# Tuning a minibinder against Clostridium shikimate kinase

The target was a Clostridium shikimate kinase, an enzyme that phosphorylates shikimate. The site spanned several helices and neighbouring loops, offering hydrophobic patches bordered by charged side chains.

Target sequence: MKLLETNIVLIGMPGCGKTTIGKKLSEKIGVKFCDVDEYIVNYTKKSIGELFLKGEDYFRRIEREAIKELSKEYPQIIATGGGVVKDSRNINELKKNGTIIFINRPLENILSDINIKERPLLKEKPEKLYDIYKERYKLYKGYCNKEIINKNLYNCIDDICNYIKI

Starting 63-residue minibinder: MIKPIPPNATPEEAIEIIEEFLDEKFGSGYLFELTPENLDVFLKAAGSSEENRKKYIKAFFKQ

Here is the predicted structure of the unmutated complex.
């Protein structure tokens, strides 16, 4: 059995399962799990919403600082927020000590969860989710070291473990 | 800046105002990543009463 020596960084669409996969992977491998937004909240003592109200440039600067500091510590599992991939500086920092995995959950599965779960106002916006996918897919694909399909949670976790040889 | 939400706004109208703010400031998709806590922050900034914020959050998260 091989010990994990670097970070595993999860990127992907909203609803792709980054947090759930990250927590279960952390439990299976025995390394800590970190959500970038939770790190920011702990560091600033302000919610993400409060930081957004101060302005996008303000939030993005704090986000970049957090990613730079988080990337120095390894091994860990890092789940990223939605805007992280839109700035290549974030990706460059994360790759210094980490492997980037694009969790690709089919959009129909994401939409099915919205329609079934208790988010009725979101179920009327499937075009918006498709537009986000069109906008971001090339970023996810271009930045990742490996794309892994999440049709089944446990198969996805096994695929990650096989890729990182744990 | 977030546009004020009228006191008589429906949940749909209130969420459209928040969506417009998020799309302008942070790009598409953050609406799908909202938490009740962060939505409350935005609704408060938009001038909604505590009673209305609870109503809007319940409608959005169906809670």
């Amino acid at each position: 059995m091989k010990l994990l020596e670097t970070n595993i960084v999860l990127i992907g669409m909203p609803g792709c399962g980054k947090t759930t996969i990250g927590k279960k992977l952390s439990e299976k491998i025995g390394v800590k799990f970190c959500d970038v937004d939770e790190y920011i909240v702990n560091y600033t003592k302000k919610s993400i919403g409060e930081l957004f109200l101060k302005g996008e440039d303000y939030f993005r600067r704090i986000e970049r600082e957090a990613i730079k500091e988080l990337s120095k510590e390894y091994p860990q599992i890092i789940a990223t927020g939605g805007g992280v991939v839109k700035d290549s500086r974030n990706i460059n920092e994360l790759k210094k000590n980490g492997t980037i995995i694009f969790i690709n959950r089919p959009l129909e599965n994401i939409l099915s969860d919205i329609n079934i779960k208790e988010r009725p106002l979101l179920k009327e916006k499937p075009e918006k989710l498709y537009d986000i996918y069109k906008e971001r897919y090339k970023l996810y694909k271009g930045y990742c070291n490996k794309e892994i399909i999440n049709k089944n949670l446990y198969n996805c976790i096994d695929d990650i473990c096989n890729y990182i040889k744990i | 800046m977030i546009k004020p939400i009228p006191p008589n706004a429906t949940p749909e109208e209130a969420i459209e105002i928040i969506e417009e703010f998020l799309d302008e400031k942070f790009g598409s998709g953050y609406l799908f990543e909202l938490t009740p806590e962060n939505l409350d922050v935005f609704l408060k900034a938009a001038g909604s009463s505590e009673e209305n914020r609870k109503k809007y959050i319940k409608a959005f998260f169906k809670q």

All structures and binding changes here were computed, not measured. Each candidate was built on and compared with the template, the best design so far. Mutated residues are always the binder's, and the partners they touch are the target's.

## The binder's helices on the hydrophobic patches

The first candidate was Glu19→Tyr + Phe21→Trp + Leu31→Ile. Glu19 had salt-bridged to target Lys125 and Lys128, Phe21 lay against Leu53, and Leu31 against Leu122 and Lys125. Predicted binding was weaker, with no reliable bound structure. Losing the acid beside those lysines may have contributed.

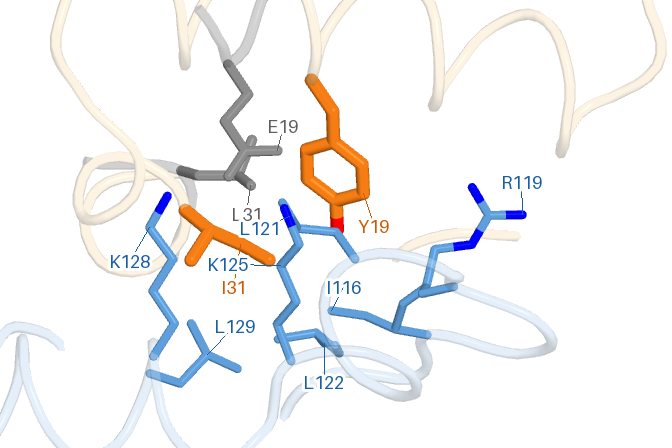
Glu19→Tyr and Leu31→Ile near target Leu122, Lys125 and Lys128, with old side chains gray, new ones orange and target residues blue. These views use one predicted model apiece and draw its polar contacts as dashes; the text follows the consensus of the predictions, so the two can differ.

Next came Leu22→Phe + Ser28→Asp + Val41→Ala + Phe60→Ile. The old residues touched, respectively, target Phe52; Ile132 and Arg136; Gly49, Glu50 and Leu53; and Leu121 and Leu122. This scored far below the template and could not be placed confidently. Reshaping several hydrophobic contacts together perhaps spoiled the fit.

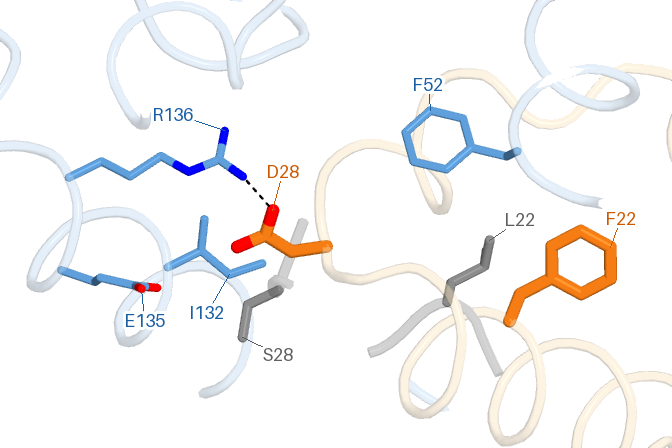
Ser28→Asp and Leu22→Phe with target Phe52, Ile132 and Arg136.

Glu12→Val + Leu31→Glu + Phe42→Tyr + Phe60→Gln changed three residues lying on target Leu121 or Leu122, plus Phe42, which covered Gly49, Phe52 and Leu53. The set was predicted to be deleterious, and the pose was uncertain. Polar groups are costly to bury against leucines, a possible cause.

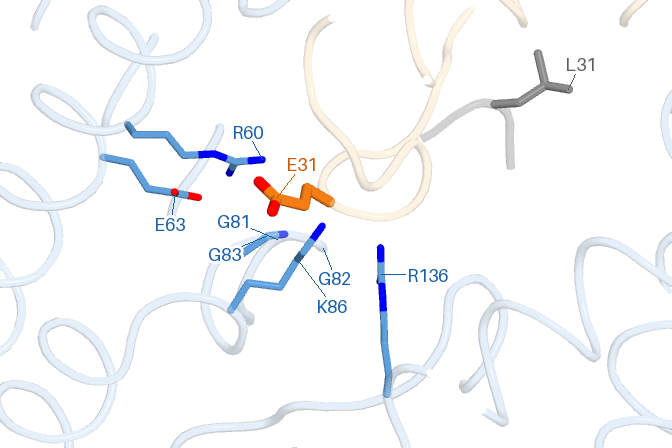
Leu31→Glu, overlaid on the template's pose, with target Arg60, Lys86 and Arg136.

In Ile2→Val + Phe26→Tyr + Leu31→His + Asn38→Leu, Ile2 had touched target Leu53, Phe26 the Phe52–Glu56 stretch, and Leu31 Leu122. Asn38 had hydrogen-bonded to the Gly49 backbone. Predicted binding was much weaker, without a dependable pose. Leucine's side chain cannot hydrogen-bond, which may have mattered.

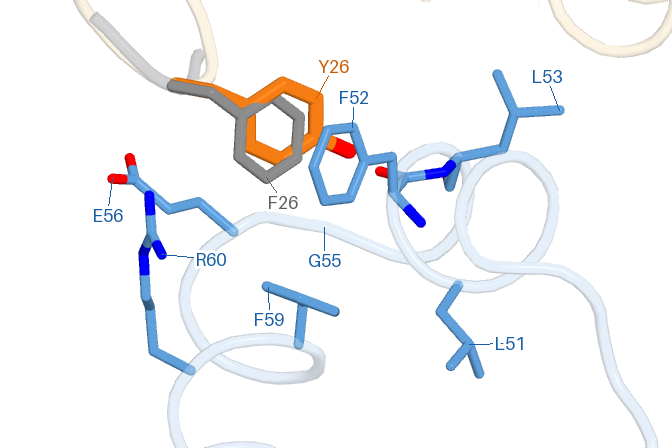
Phe26→Tyr, overlaid on the template's pose, with target Phe52, Gly55 and Glu56.

Lys25→Arg + Asn38→Asp altered a lysine that grazed target Glu56 and the same hydrogen-bonding asparagine. The pair was predicted to be neutral, so the template stayed. Asp38 kept the Gly49 bond and the packing on Ile48, while Arg25 remained peripheral. Aspartate's similar shape probably let it stand in for asparagine.

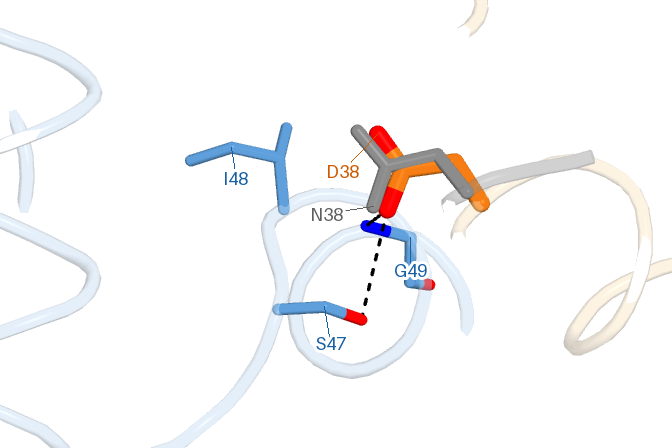
Asn38→Asp beside target Ser47, Ile48 and Gly49.

## Around target Pro14, Phe52 and Arg136

Ser28→Val + Gly29→Ser changed neighbours in the binder's second helix. Ser28 rested on target Ile132, its backbone bonded to Arg136, and Gly29 only brushed these and Pro14. The candidate scored below the template. No trustworthy pose emerged to explain why.

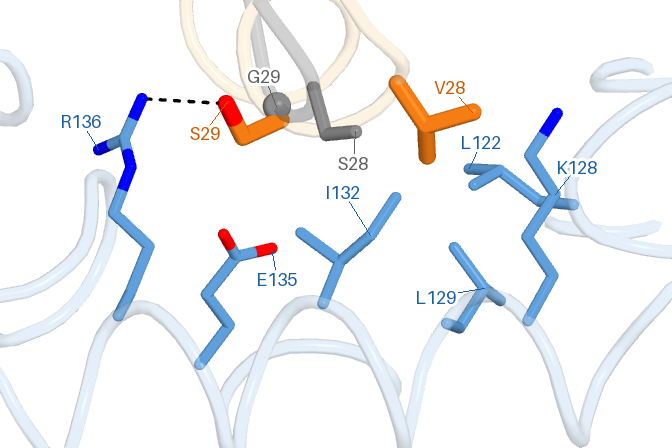
Ser28→Val and Gly29→Ser near target Ile132, Glu135 and Arg136.

Glu33→Asn + Ala45→Leu replaced a glutamate that lay on target Pro14 and bonded to the Gly82 backbone, and an alanine against Leu53. This was expected to hurt badly, and the binding mode was unresolved. Asparagine may have been too short, or leucine too bulky.

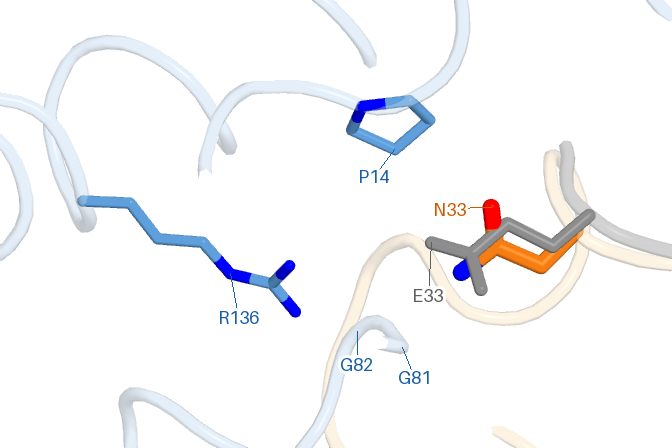
Glu33→Asn with target Pro14, Gly82 and Arg136.

Phe21→Tyr + Phe26→Tyr + Val41→Ala involved residues that all touched target Phe52 or Leu53. Predicted binding was weaker, with no settled pose. Adding hydroxyls while trimming valine plausibly suited this oily patch less well.

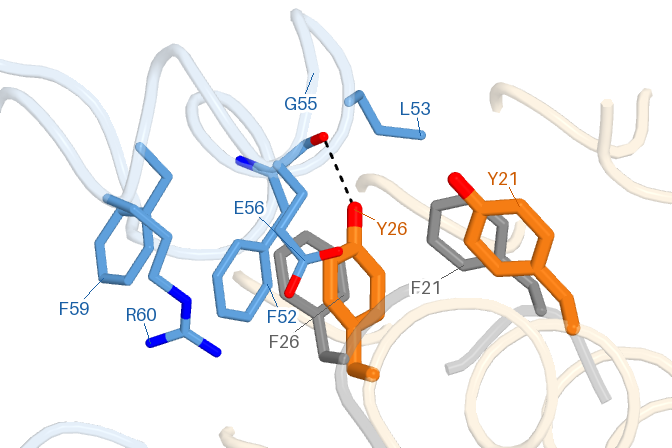
Phe26→Tyr and Phe21→Tyr around target Phe52, Leu53 and Glu56.

Phe26→Tyr + Leu34→Phe + Asn38→Pro + Phe42→Val changed three residues along the target's Ile48–Glu56 helix, plus Leu34, which skimmed Arg119. It scored far below the template and lacked a convincing pose. Proline has no polar side chain to offer Gly49, and valine covers less than phenylalanine, so either could have contributed.

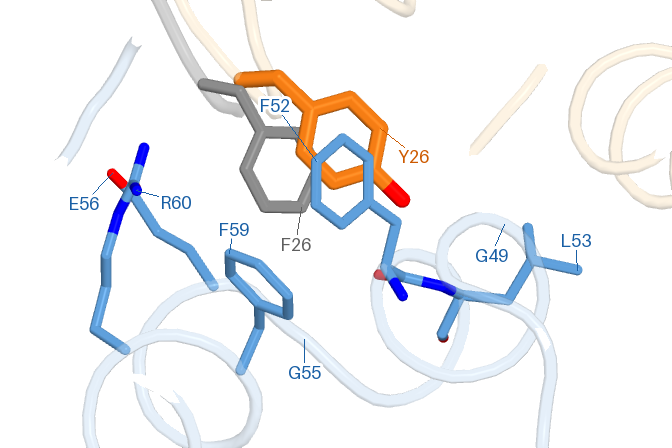
Phe26→Tyr, overlaid on the template's pose, near target Phe52, Leu53 and Glu56.

Phe32→Tyr + Asn38→Gln + Phe42→Val revisited the residues over target Gly49 and included Phe32, which nestled among Pro14, Ile114, Leu122, Lys128, Leu129 and Ile132. It was predicted to be strongly deleterious, with no reliable placement. A hydroxyl in that largely nonpolar pocket was one suspect.

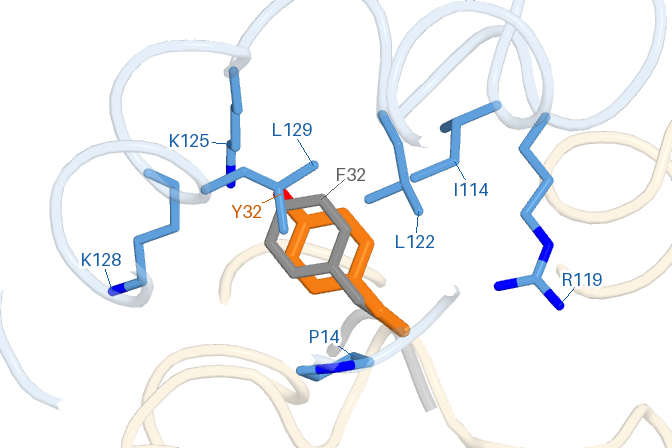
Phe32→Tyr among target Pro14, Ile114, Leu122 and Leu129.

Lys25→Asn + Gly29→Glu changed residues with only glancing contacts, the lysine to target Glu56 and the glycine to Pro14, Ile132 and Arg136. Predicted binding was stronger, and this became the template. Glu29 packed against Pro14 and Ile132 and salt-bridged to Arg136, whereas Asn25 stayed marginal. The new charge pair was the likelier cause, though it was not tested alone.

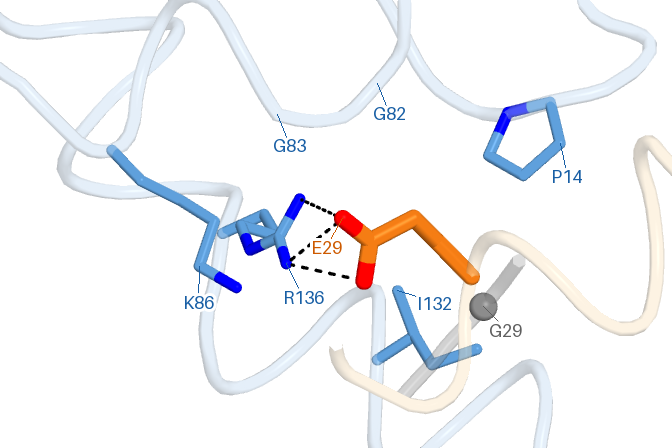
Gly29→Glu with target Pro14, Ile132 and Arg136.

Glu12→Phe + Leu22→Lys + Glu29→Tyr + Phe42→Leu replaced residues touching target Leu121, Phe52, Arg136 and the Gly49–Leu53 patch, respectively. Predicted binding was far weaker, and the pose was doubtful. Giving up the Arg136 salt bridge and putting a charge beside Phe52 were both plausible penalties.

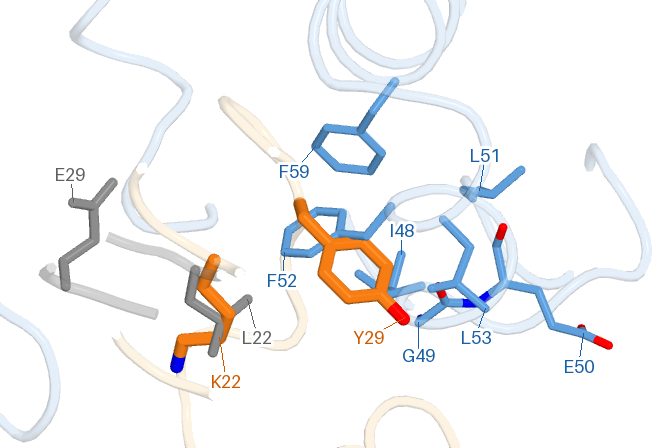
Glu29→Tyr and Leu22→Lys, overlaid on the template's pose, with target Ile48, Phe52 and Leu53.

## The target's Asn115–Glu124 stretch and the central pocket

Phe60→Lys + Gln63→Thr changed the binder's tail, where Phe60 lay on target Leu122 and Gln63 had no lasting partner. The pair was expected to hurt greatly and gave no credible pose. Lysine may have been unwelcome near the leucine and the positive Arg119.

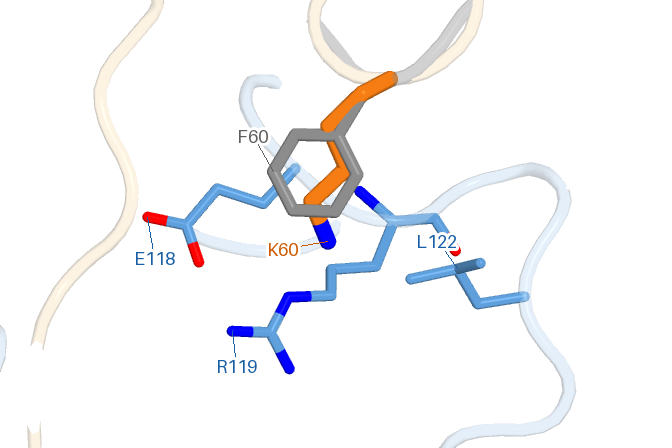
Phe60→Lys near target Glu118, Arg119 and Leu122.

In Phe32→Tyr + Glu33→Asp + Asn38→Ile + Phe42→Met, the first two residues had shared target Pro14, with Phe32 reaching into the pocket, and the others sat over Gly49. This scored far below the template, again without a firm pose. Like the earlier Tyr32 candidate, it also altered positions 38 and 42, so the causes could not be separated.

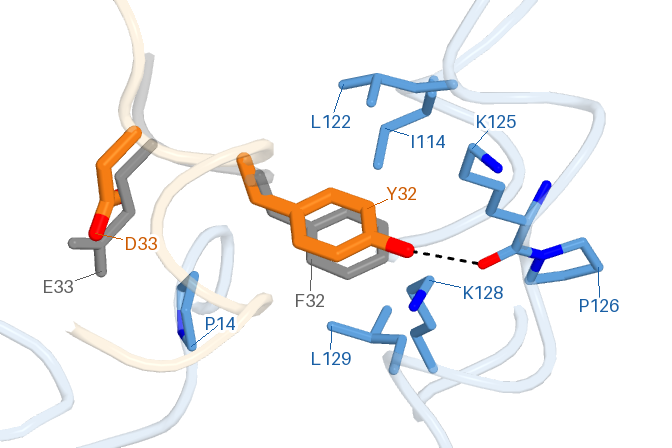
Phe32→Tyr and Glu33→Asp with target Pro14, Ile114 and Leu129.

Then came Asn8→Asp + Glu12→Tyr + Ser28→Glu + Tyr30→Phe. Asn8 had no steady partner, Glu12 touched target Leu121, Ser28 by now only grazed Lys128 and Ile132, and Tyr30 lay on Phe52. The set was predicted to be beneficial and was carried forward.

The binder shifted, bringing Tyr12, Ile15 and Glu16 onto target Pro120, although Glu16 approached the like-charged Glu124. Glu28 salt-bridged to Lys86 and Arg136, and Phe30 spread across Ile48, Gly49 and Phe52. Binder Phe26 left Phe52, and Asp8 stayed clear. Charge pairing and broader hydrophobic cover probably outweighed the losses. Glutamate's reach may matter, since Asp28 had appeared in a lower-scoring set.

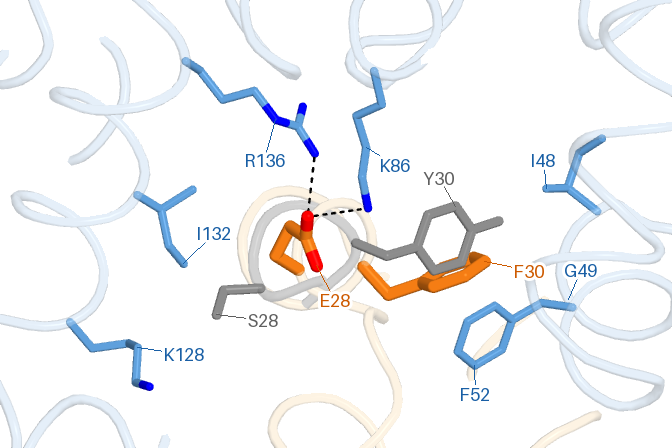
Tyr30→Phe and Ser28→Glu with target Ile48, Phe52, Lys86 and Arg136.

Asp23→Ser + Phe26→Gly + Phe60→Val shrank three side chains. Asp23 had touched target Leu121 and salt-bridged to Lys128, Phe26 lay on Glu56, and Phe60 on Glu118 and Arg119. The candidate scored above the template and replaced it.

Ser23 and Gly26 made only faint contacts, while Val60's backbone bonded to target Asn115. Binder Tyr12 gained a hydrogen bond to Glu124, and Ile15 reached Arg119. Removing bulk perhaps let the shifted binder settle, but no single mutation could be credited.

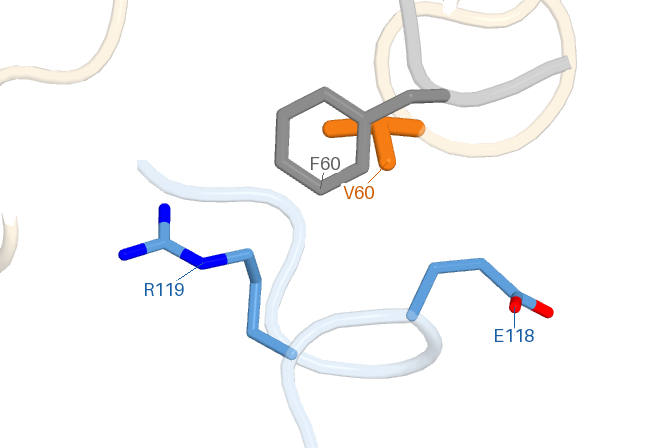
Phe60→Val beside target Glu118 and Arg119.

Tyr12→Glu + Glu19→Met changed the binder's first helix. Tyr12 had lain on target Pro120 and bonded to Glu124, while Glu19 salt-bridged to Arg119 and bonded to the Leu121 backbone. Predicted binding was much weaker. Glu12 now touched Leu121 and Met19 touched Leu122, and binder Ile15 and Glu16 left Pro120. New contacts elsewhere apparently could not make up for the lost polar bonds and proline packing.

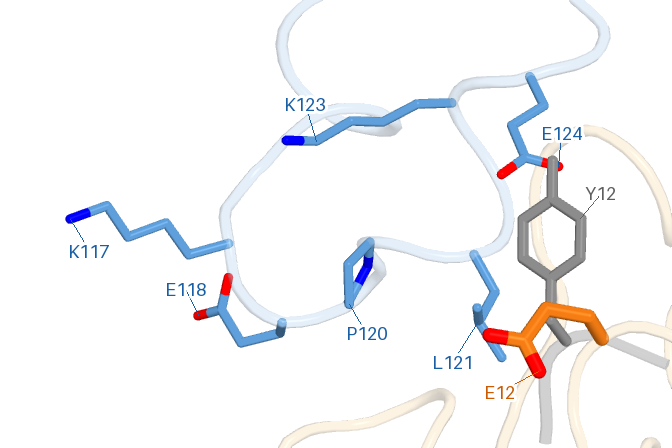
Tyr12→Glu with target Pro120, Leu121 and Glu124.

Glu33→Gln + Val60→Tyr replaced the glutamate on target Pro14 and the valine whose backbone bonded to Asn115. This was expected to hurt. Both contacts survived, and Tyr60 added packing on Glu118 and Arg119 and a hydrogen bond to the latter. However, binder Leu31 lost Leu121 and Phe32 lost Leu107. Gains at the rim may have loosened the centre, or Glu33's charge may have mattered.

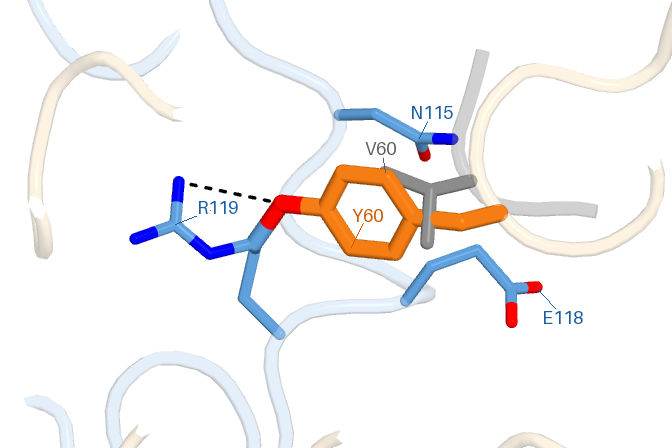
Val60→Tyr with target Asn115, Glu118 and Arg119.

## What this target wants from a binder

The best design combined Asn8→Asp + Glu12→Tyr + Asp23→Ser + Lys25→Asn + Phe26→Gly + Ser28→Glu + Gly29→Glu + Tyr30→Phe + Phe60→Val. It scored far above the start, with a confidently predicted interface.

Final sequence: MIKPIPPDATPYEAIEIIEEFLSENGGEEFLFELTPENLDVFLKAAGSSEENRKKYIKAVFKQ

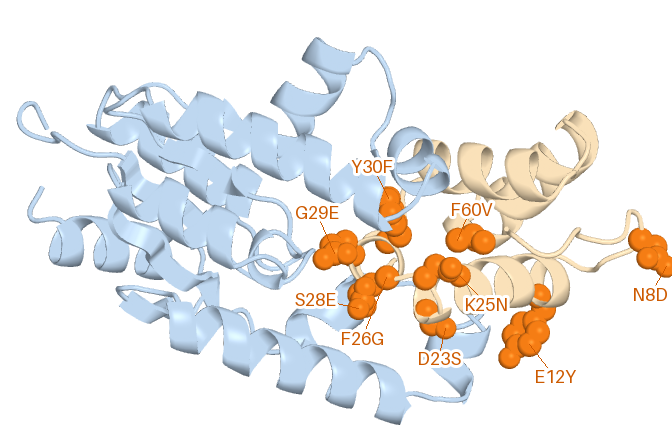
The final complex, with the target pale blue, the binder pale orange and side chains that differ from the start as orange spheres.

The predictions favored a hydrophobic centre flanked by acids. Binder Phe32 filled the pocket of target Met13, Pro14, Leu107, Leu111, Leu129 and Ile132, with Leu31 nearby on Leu121. Binder Phe21, Phe30, Val41, Phe42 and Ala45 covered the target's Ile48–Leu53 patch. Glutamates at binder positions 28 and 29 paired with target Arg60, Lys86 and Arg136, and Glu19 with Arg119.

At the edges, the predictions favored binder Tyr12 over target Pro120 and Glu124, Asn or Asp at position 38 for the Gly49 backbone, and small residues at 23, 26 and 60 once the pose had shifted. They argued against removing glutamate from 19, 29 or 33, adding polarity at 31 or 32, and changing Phe42. Those warnings all came from combined mutations, often without a reliable pose, so each remains tentative.